Stepwise mutation of a minibinder against Vibrio NirD

The starting design was a 77-residue helical minibinder that lay against its target with helix 1, helix 3 and a C-terminal loop. The target was NirD, the putative small subunit of nitrite reductase [NAD(P)H] from Vibrio. No binding measurements enter this account; every structure and every outcome is a prediction.

Target sequence: MWKKVCDINQLAPYQGVGCVFDEQQVALFLVPGKEARVFAVGNWDPISKAYVMSRGIVGTQGDTVCVASPMYKQHFSLETGECLEEPEQCLKTWSVELKGQEVWLQSATNE

Starting binder sequence: QREAHYEFFKSIMADYYKAAKDKNKKLAKEIEKYEKRAEKAAKKGDYEKLEELFHEFSEKVQKQVVKEGLLDVIFNN

On binder helix 1, F8 sat against NirD V52, R55, P70 and M71, while S11, I12 and D15 met NirD R55 through a hydrogen bond, packing and a salt bridge, respectively. Binder Y16 hydrogen-bonded to NirD Q25. On helix 3, F54 covered NirD A50, V52 and M71, and S58 and Q62 rested on NirD Y51. In the loop, L71, F75 and N76 lay along a target strand, at V20, G18 and V17, respectively. Each step mutated the parent sequence, meaning the best design up to that point. Below, target residues are marked as NirD, and all others belong to the binder.

Step 1. S11E with N76V ranked about level with the starting design, which remained the parent sequence. E11 turned the hydrogen bond with NirD R55 into a salt bridge, whereas V76 lost the contact with NirD V17. Nearby, V73 gained a backbone hydrogen bond with NirD V20, and I74 and F75 reached NirD C19. These exchanges brought no net benefit.

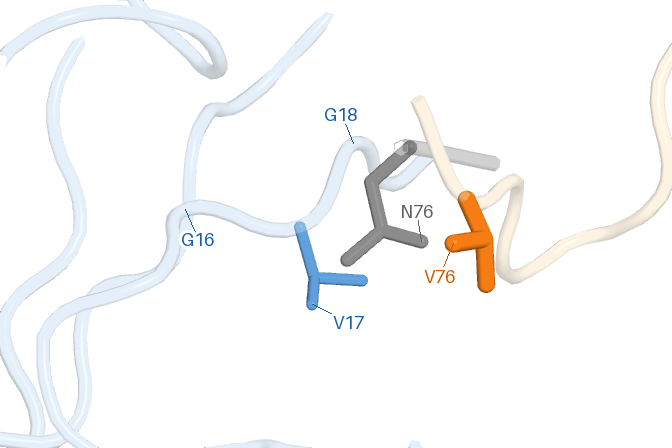
N76V beside NirD G16, V17 and G18, with the old side chain in gray, the new one in orange and target residues in blue. Here and below, any dashes link polar atoms that lie close in one sampled model; the discussion ignores those that don't recur across predictions.

Step 2. The variant carrying I12M and E59Q scored below the parent sequence. I12 had rested on NirD R55, and E59 had only grazed NirD W44. The variant could not be placed reliably on the target, so there were no new contacts from which to explain the decline.

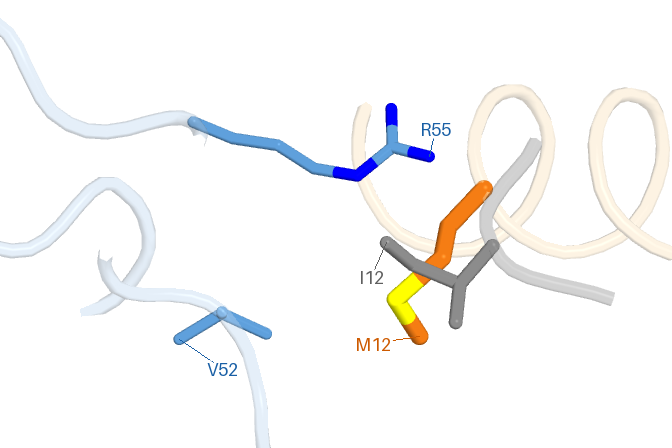
I12M shown with NirD V52 and R55.

Step 3. With F8L and E51M, the design was predicted to bind far more tightly, and it became the parent sequence. L8 kept the contacts with NirD R55, P70 and M71 but gave up NirD V52. Where E51 had merely brushed NirD Y72, M51 settled against NirD M71, plausibly because a flexible nonpolar chain suits that patch better than a carboxylate. I12 eased away from NirD R55, while V73 gained the backbone bond with NirD V20, and I74 and F75 met NirD C19. The gain could not be assigned to either mutation alone.

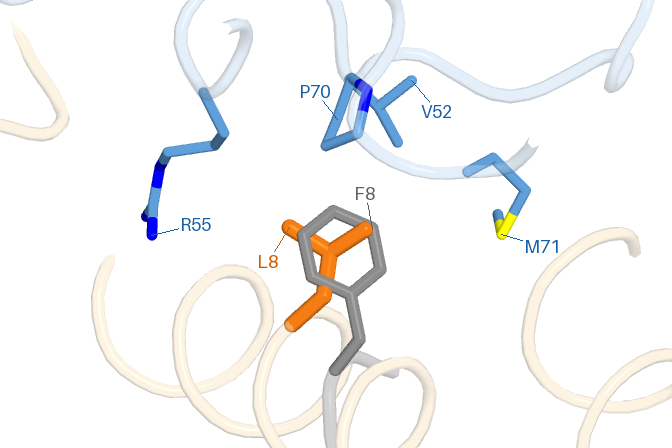
F8L among NirD V52, R55, P70 and M71.

Step 4. S58Q and V65I left the ranking essentially unchanged and were not kept. Q58 retained the contact with NirD Y51, hydrogen-bonded to its backbone and reached NirD A50. Position 65 made no lasting contact in either form. The additions may have been offset in the loop, where V73 lost its backbone bond and F75 left NirD C19 and V20.

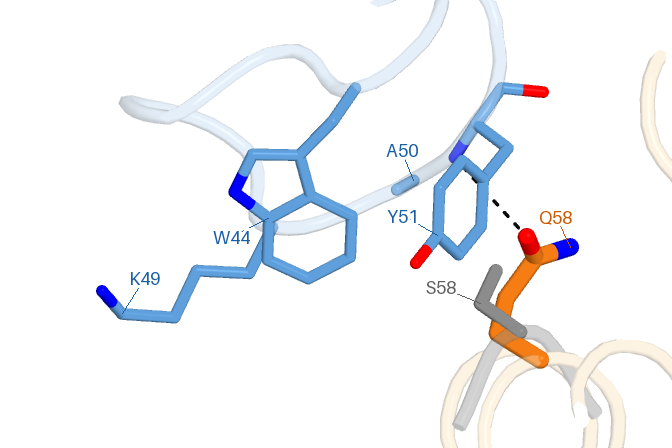
S58Q near NirD W44, K49, A50 and Y51.

Step 5. Combining S58G with V73I gave a design expected to be a much weaker binder. G58 scarcely reached NirD Y51. V73 had leaned on NirD V5 and paired with the backbone of NirD V20, but I73 only skimmed the target, and N76 lost a hydrogen bond to NirD S54. Glycine tends to destabilize helices, so a looser helix 3, a displaced loop or both could have been responsible.

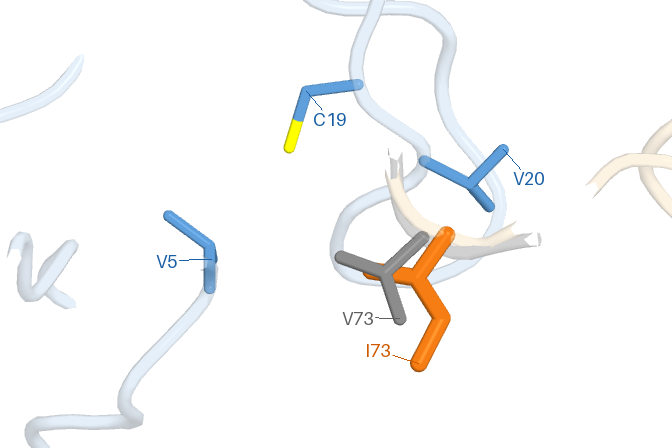
V73I beside NirD V5, C19 and V20.

Step 6. The reversion L8F, together with S11Q, ranked worse than the parent sequence. F8 touched NirD P70 and M71 but not NirD R55, and Q11 failed to reproduce the serine's hydrogen bond to that arginine, although I12 regained contact with it. V66 replaced L71 against NirD V20, and N76 lost its bond to NirD S54. A poorer fit around the arginine was one possible cause.

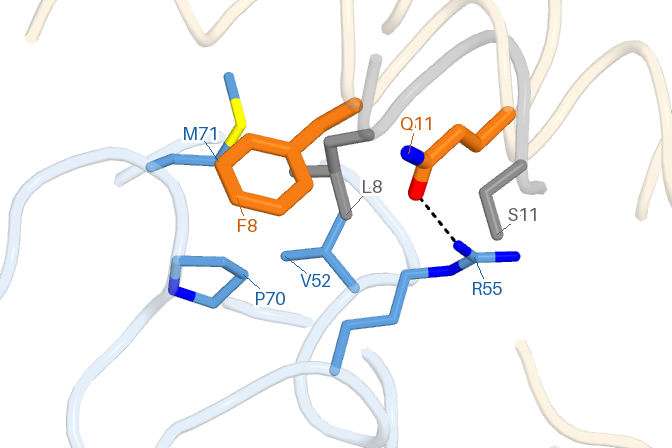
L8F and S11Q with NirD V52, R55, P70 and M71.

Step 7. A design with Y16H and S58E was predicted to bind more weakly. The shorter H16 lost the hydrogen bond to NirD Q25, and I74 slipped off NirD C19. E58, like glutamine before it, reached NirD A50 and bonded to the backbone of NirD Y51. Again, added contact at position 58 came without an overall improvement.

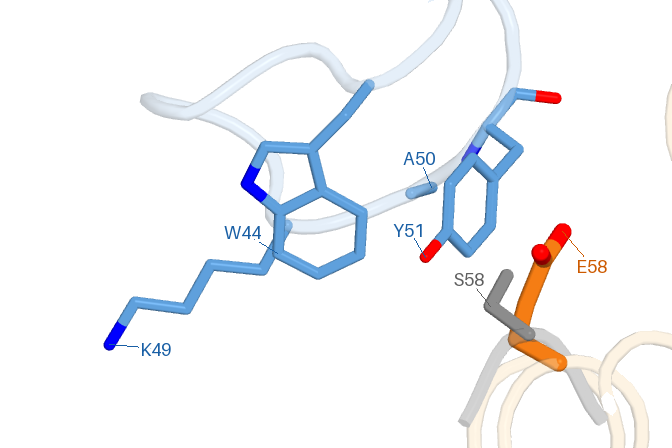
S58E near NirD W44, K49, A50 and Y51.

Step 8. I12H with I74E scored far below the parent sequence, and no dependable binding arrangement emerged. I12 had been in only marginal contact, whereas I74 had nestled against NirD C6, V17 and C19. Burying a charge on that nonpolar surface would probably be costly, though the histidine may also have contributed.

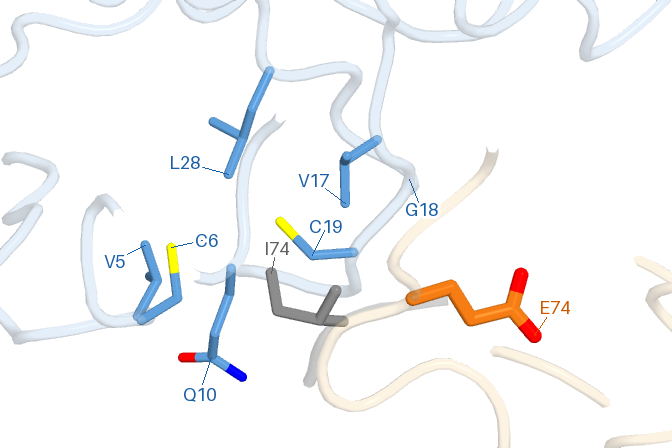
I74E with surrounding NirD residues, including C6, V17 and C19.

Step 9. The pair Q62R and F75Y ranked much worse, leaving the binder's position on the target uncertain. Q62 had lain against NirD Y51. F75 had covered NirD G18, C19 and V20 while pairing with the backbone of NirD G18. An added hydroxyl might fit that site poorly, as might a long, charged side chain at position 62, but the effects could not be separated.

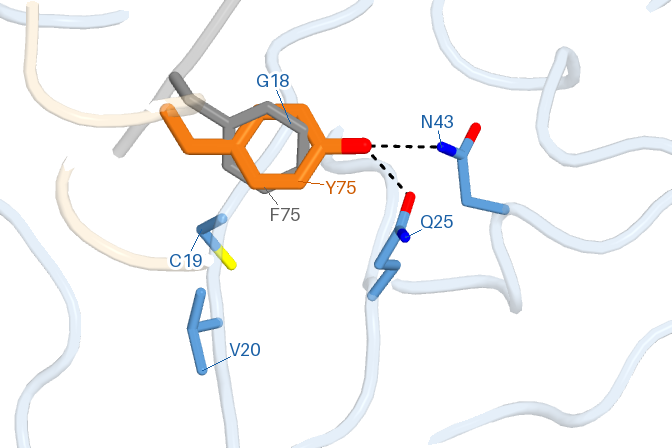
F75Y beside NirD G18, C19, V20, Q25 and N43.

Step 10. Introducing S11Y and N76W was expected to produce a weaker binder. S11 and N76 had hydrogen-bonded to NirD R55 and S54, respectively. Y11 instead leaned on the arginine, and W76 on both target residues. Aromatic bulk apparently did not compensate for the lost polar interactions.

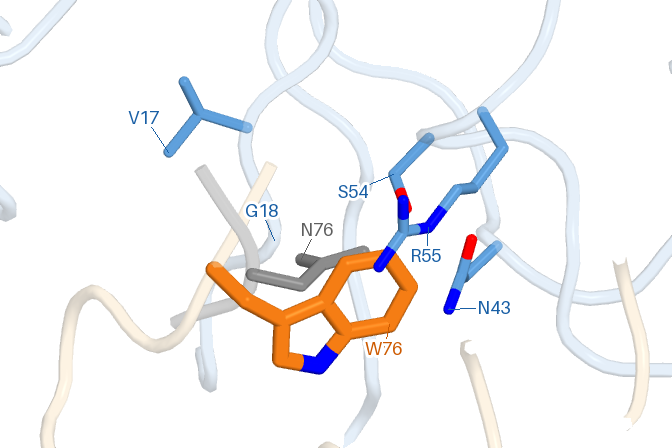
N76W with NirD V17, G18, N43, S54 and R55.

Step 11. S11N and F54M together scored below the parent sequence. N11 touched NirD R55 without hydrogen-bonding to it, and M54 kept NirD A50 and M71 but lost NirD V52, which I12 picked up. Elsewhere, H5 left NirD Y72 and F75 left NirD V20. The serine's hydrogen bond, the broad phenylalanine ring or both may have been missed.

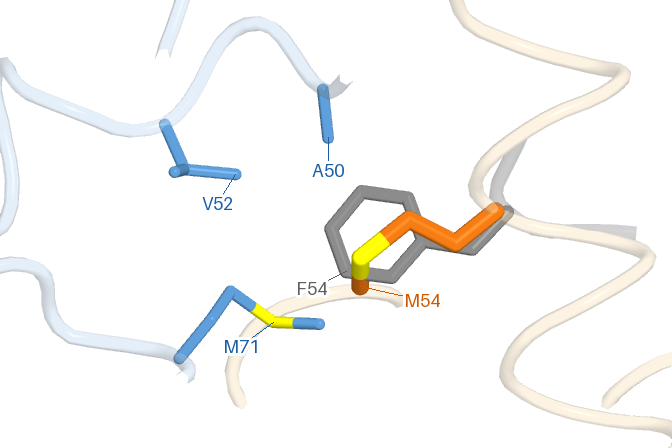
F54M beside NirD A50, V52 and M71.

Step 12. After L8V and D72A, the design was predicted to bind far more weakly. V8 kept the leucine's partners and added NirD V52, while position 72 stayed at the fringe of the interface, so the mutated residues' own contacts did not explain the drop. A likelier cause lay further along the loop, where V73 lost its backbone bond and both I74 and F75 withdrew from NirD C19.

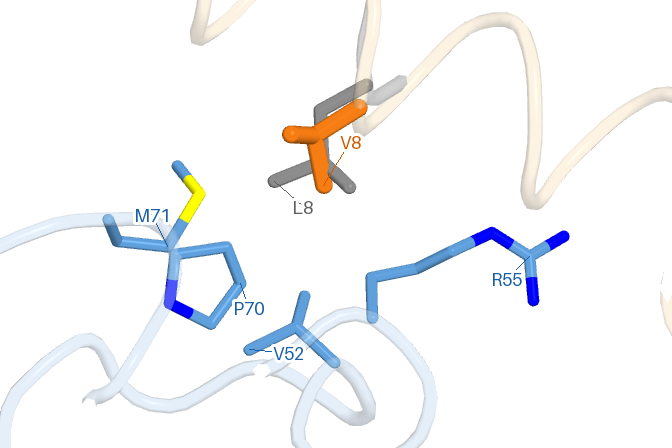
L8V among NirD V52, R55, P70 and M71.

Step 13. S58L with I74H ranked far worse and yielded no trustworthy model of the complex. S58 had rested on NirD Y51, and I74 on NirD C6, V17 and C19. Together with step 8, this suggested that the site under position 74 disfavors polar side chains, although each variant carried a second mutation.

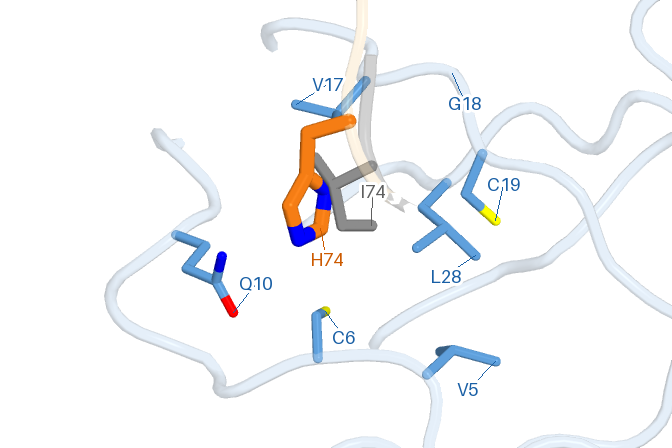
I74H with surrounding NirD residues, including C6, V17 and C19.

Step 14. The variant bearing E59F and F75V was expected to be a weaker binder. F59 lost the glutamate's contact with NirD W44, and V75 kept neither the packing nor the backbone bond of F75. The loop appeared to slip by one residue, with D72 and I74 taking over the backbone bonds to NirD V20 and G18. A large ring at position 75 may help hold the loop in register.

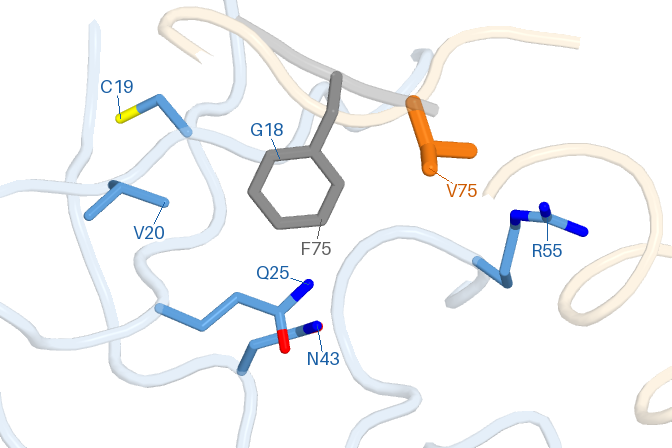
F75V with nearby NirD residues, including G18, C19, V20 and Q25.

Step 15. L8M with Y16F scored far above the parent sequence and replaced it. M8 spanned NirD V52 as well as NirD R55, P70 and M71. F16, lacking the hydroxyl, gave up its hydrogen bond to NirD Q25, but Q62 now bonded to that residue and F75 lay against it. I12 also returned to NirD R55. Removing the hydroxyl may have freed the target glutamine for other partners, and flexible methionine may have fitted its patch more closely. Reaching NirD V52 was unlikely to be the whole explanation, since V8 and the original F8 had done so too.

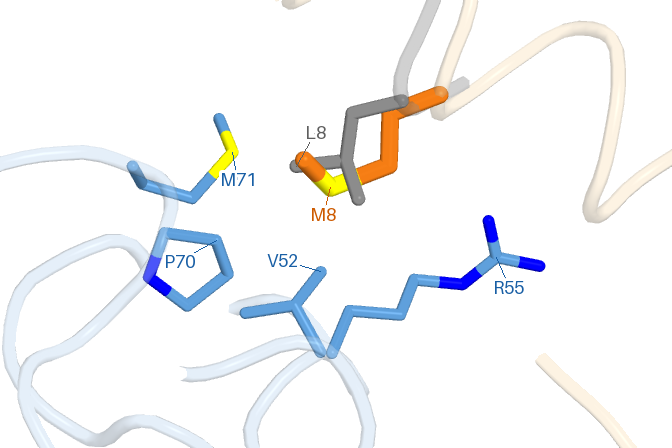
L8M among NirD V52, R55, P70 and M71.

Step 16. M8L combined with D72L was predicted to bind much more weakly than the new parent sequence. L8 met the same target residues as M8, so those contacts offered no explanation. L72 lost the aspartate's faint contact with NirD V20, V73 lost its backbone bond, and F75 left NirD V20 and Q25. As in step 12, a loosened loop was a plausible cause.

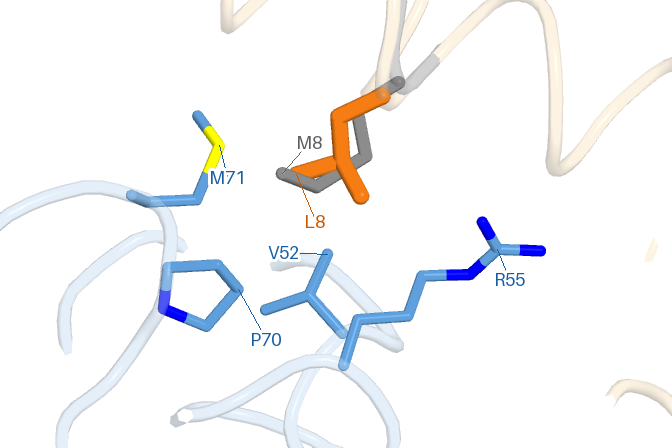
M8L among NirD V52, R55, P70 and M71.

Step 17. With S58Q and V61I, the design ranked far worse. Q58 added hydrogen bonds to the backbone of NirD K49 and Y51, while position 61 remained out of steady contact. Along the same helix, however, packing was lost between H55 and NirD K49, Q62 and NirD Y51, and V66 and NirD Q25. The larger side chains may have shifted helix 3. Because S58Q had been tolerated in step 4, its partner mutation or the changed parent sequence probably mattered.

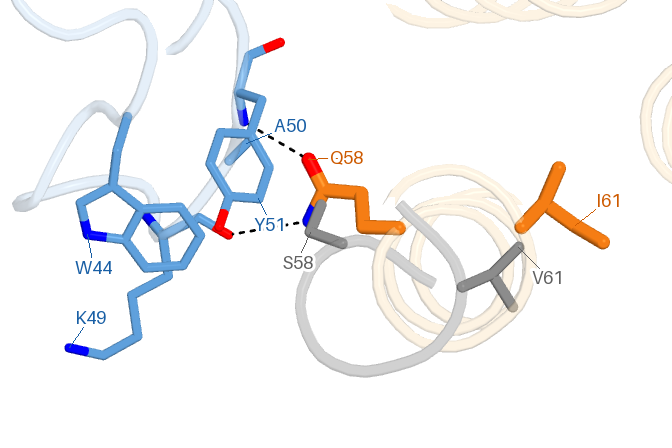
S58Q and V61I with NirD W44, K49, A50 and Y51.

Step 18. E30D and D72L scored below the parent sequence. Position 30, on helix 2, had no stable target contact before or after, and L72 grazed NirD V20 much as D72 had. The contacts therefore did not account for the result. Every variant replacing D72 had fared worse, hinting at a role in shaping the loop, although that position was never changed alone.

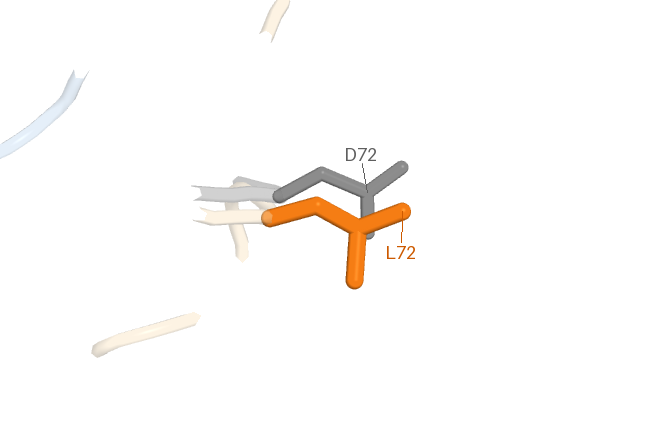
D72L, with no NirD residue close enough to be drawn.

The best design overall was that of step 15, which ranked far better than the start and had a confidently predicted interface. It carried the mutations of steps 3 and 15, amounting to F8M, Y16F and E51M.

Final binder sequence: QREAHYEMFKSIMADFYKAAKDKNKKLAKEIEKYEKRAEKAAKKGDYEKLMELFHEFSEKVQKQVVKEGLLDVIFNN

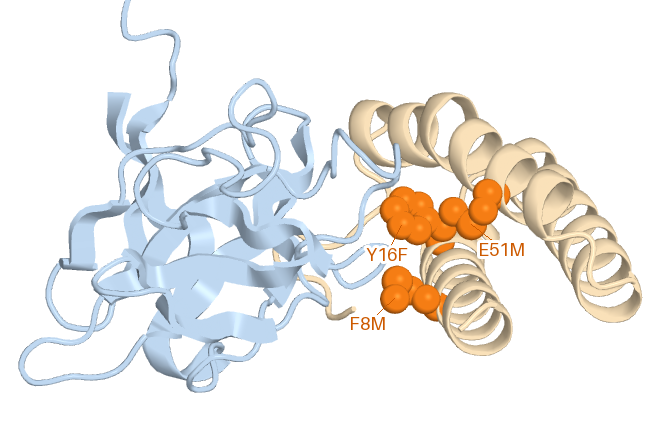
The whole final complex, with NirD in pale blue, the binder in pale orange and the side chains that differ from the start as orange spheres.

The predictions favor nonpolar cover for the patch around NirD V52, P70 and M71, supplied by flexible methionines at binder positions 8 and 51 and an aromatic F54. Around NirD R55, they favor a small hydrogen-bonding S11, an aliphatic I12 and an acidic D15. Glutamate at position 11 was tolerated, whereas variants that lost the polar bond there ranked worse. Near NirD Q25 and Y51, the preferred combination was a nonpolar F16, a hydrogen-bonding Q62 and a small S58. Along the strand from NirD G18 to V20, the predictions favor backbone pairing through V73 and F75, supported by hydrophobic side chains at I74 and F75, with D72 retained.

They argue against polar or charged residues at position 74, tyrosine or valine at 75, glycine at 58, and aromatic rings in place of the hydrogen-bonding residues at 11 and 76. Larger side chains at 58 never accompanied an improvement, even when they added contacts. Because all mutations were made in pairs, these preferences for individual positions remain inferences.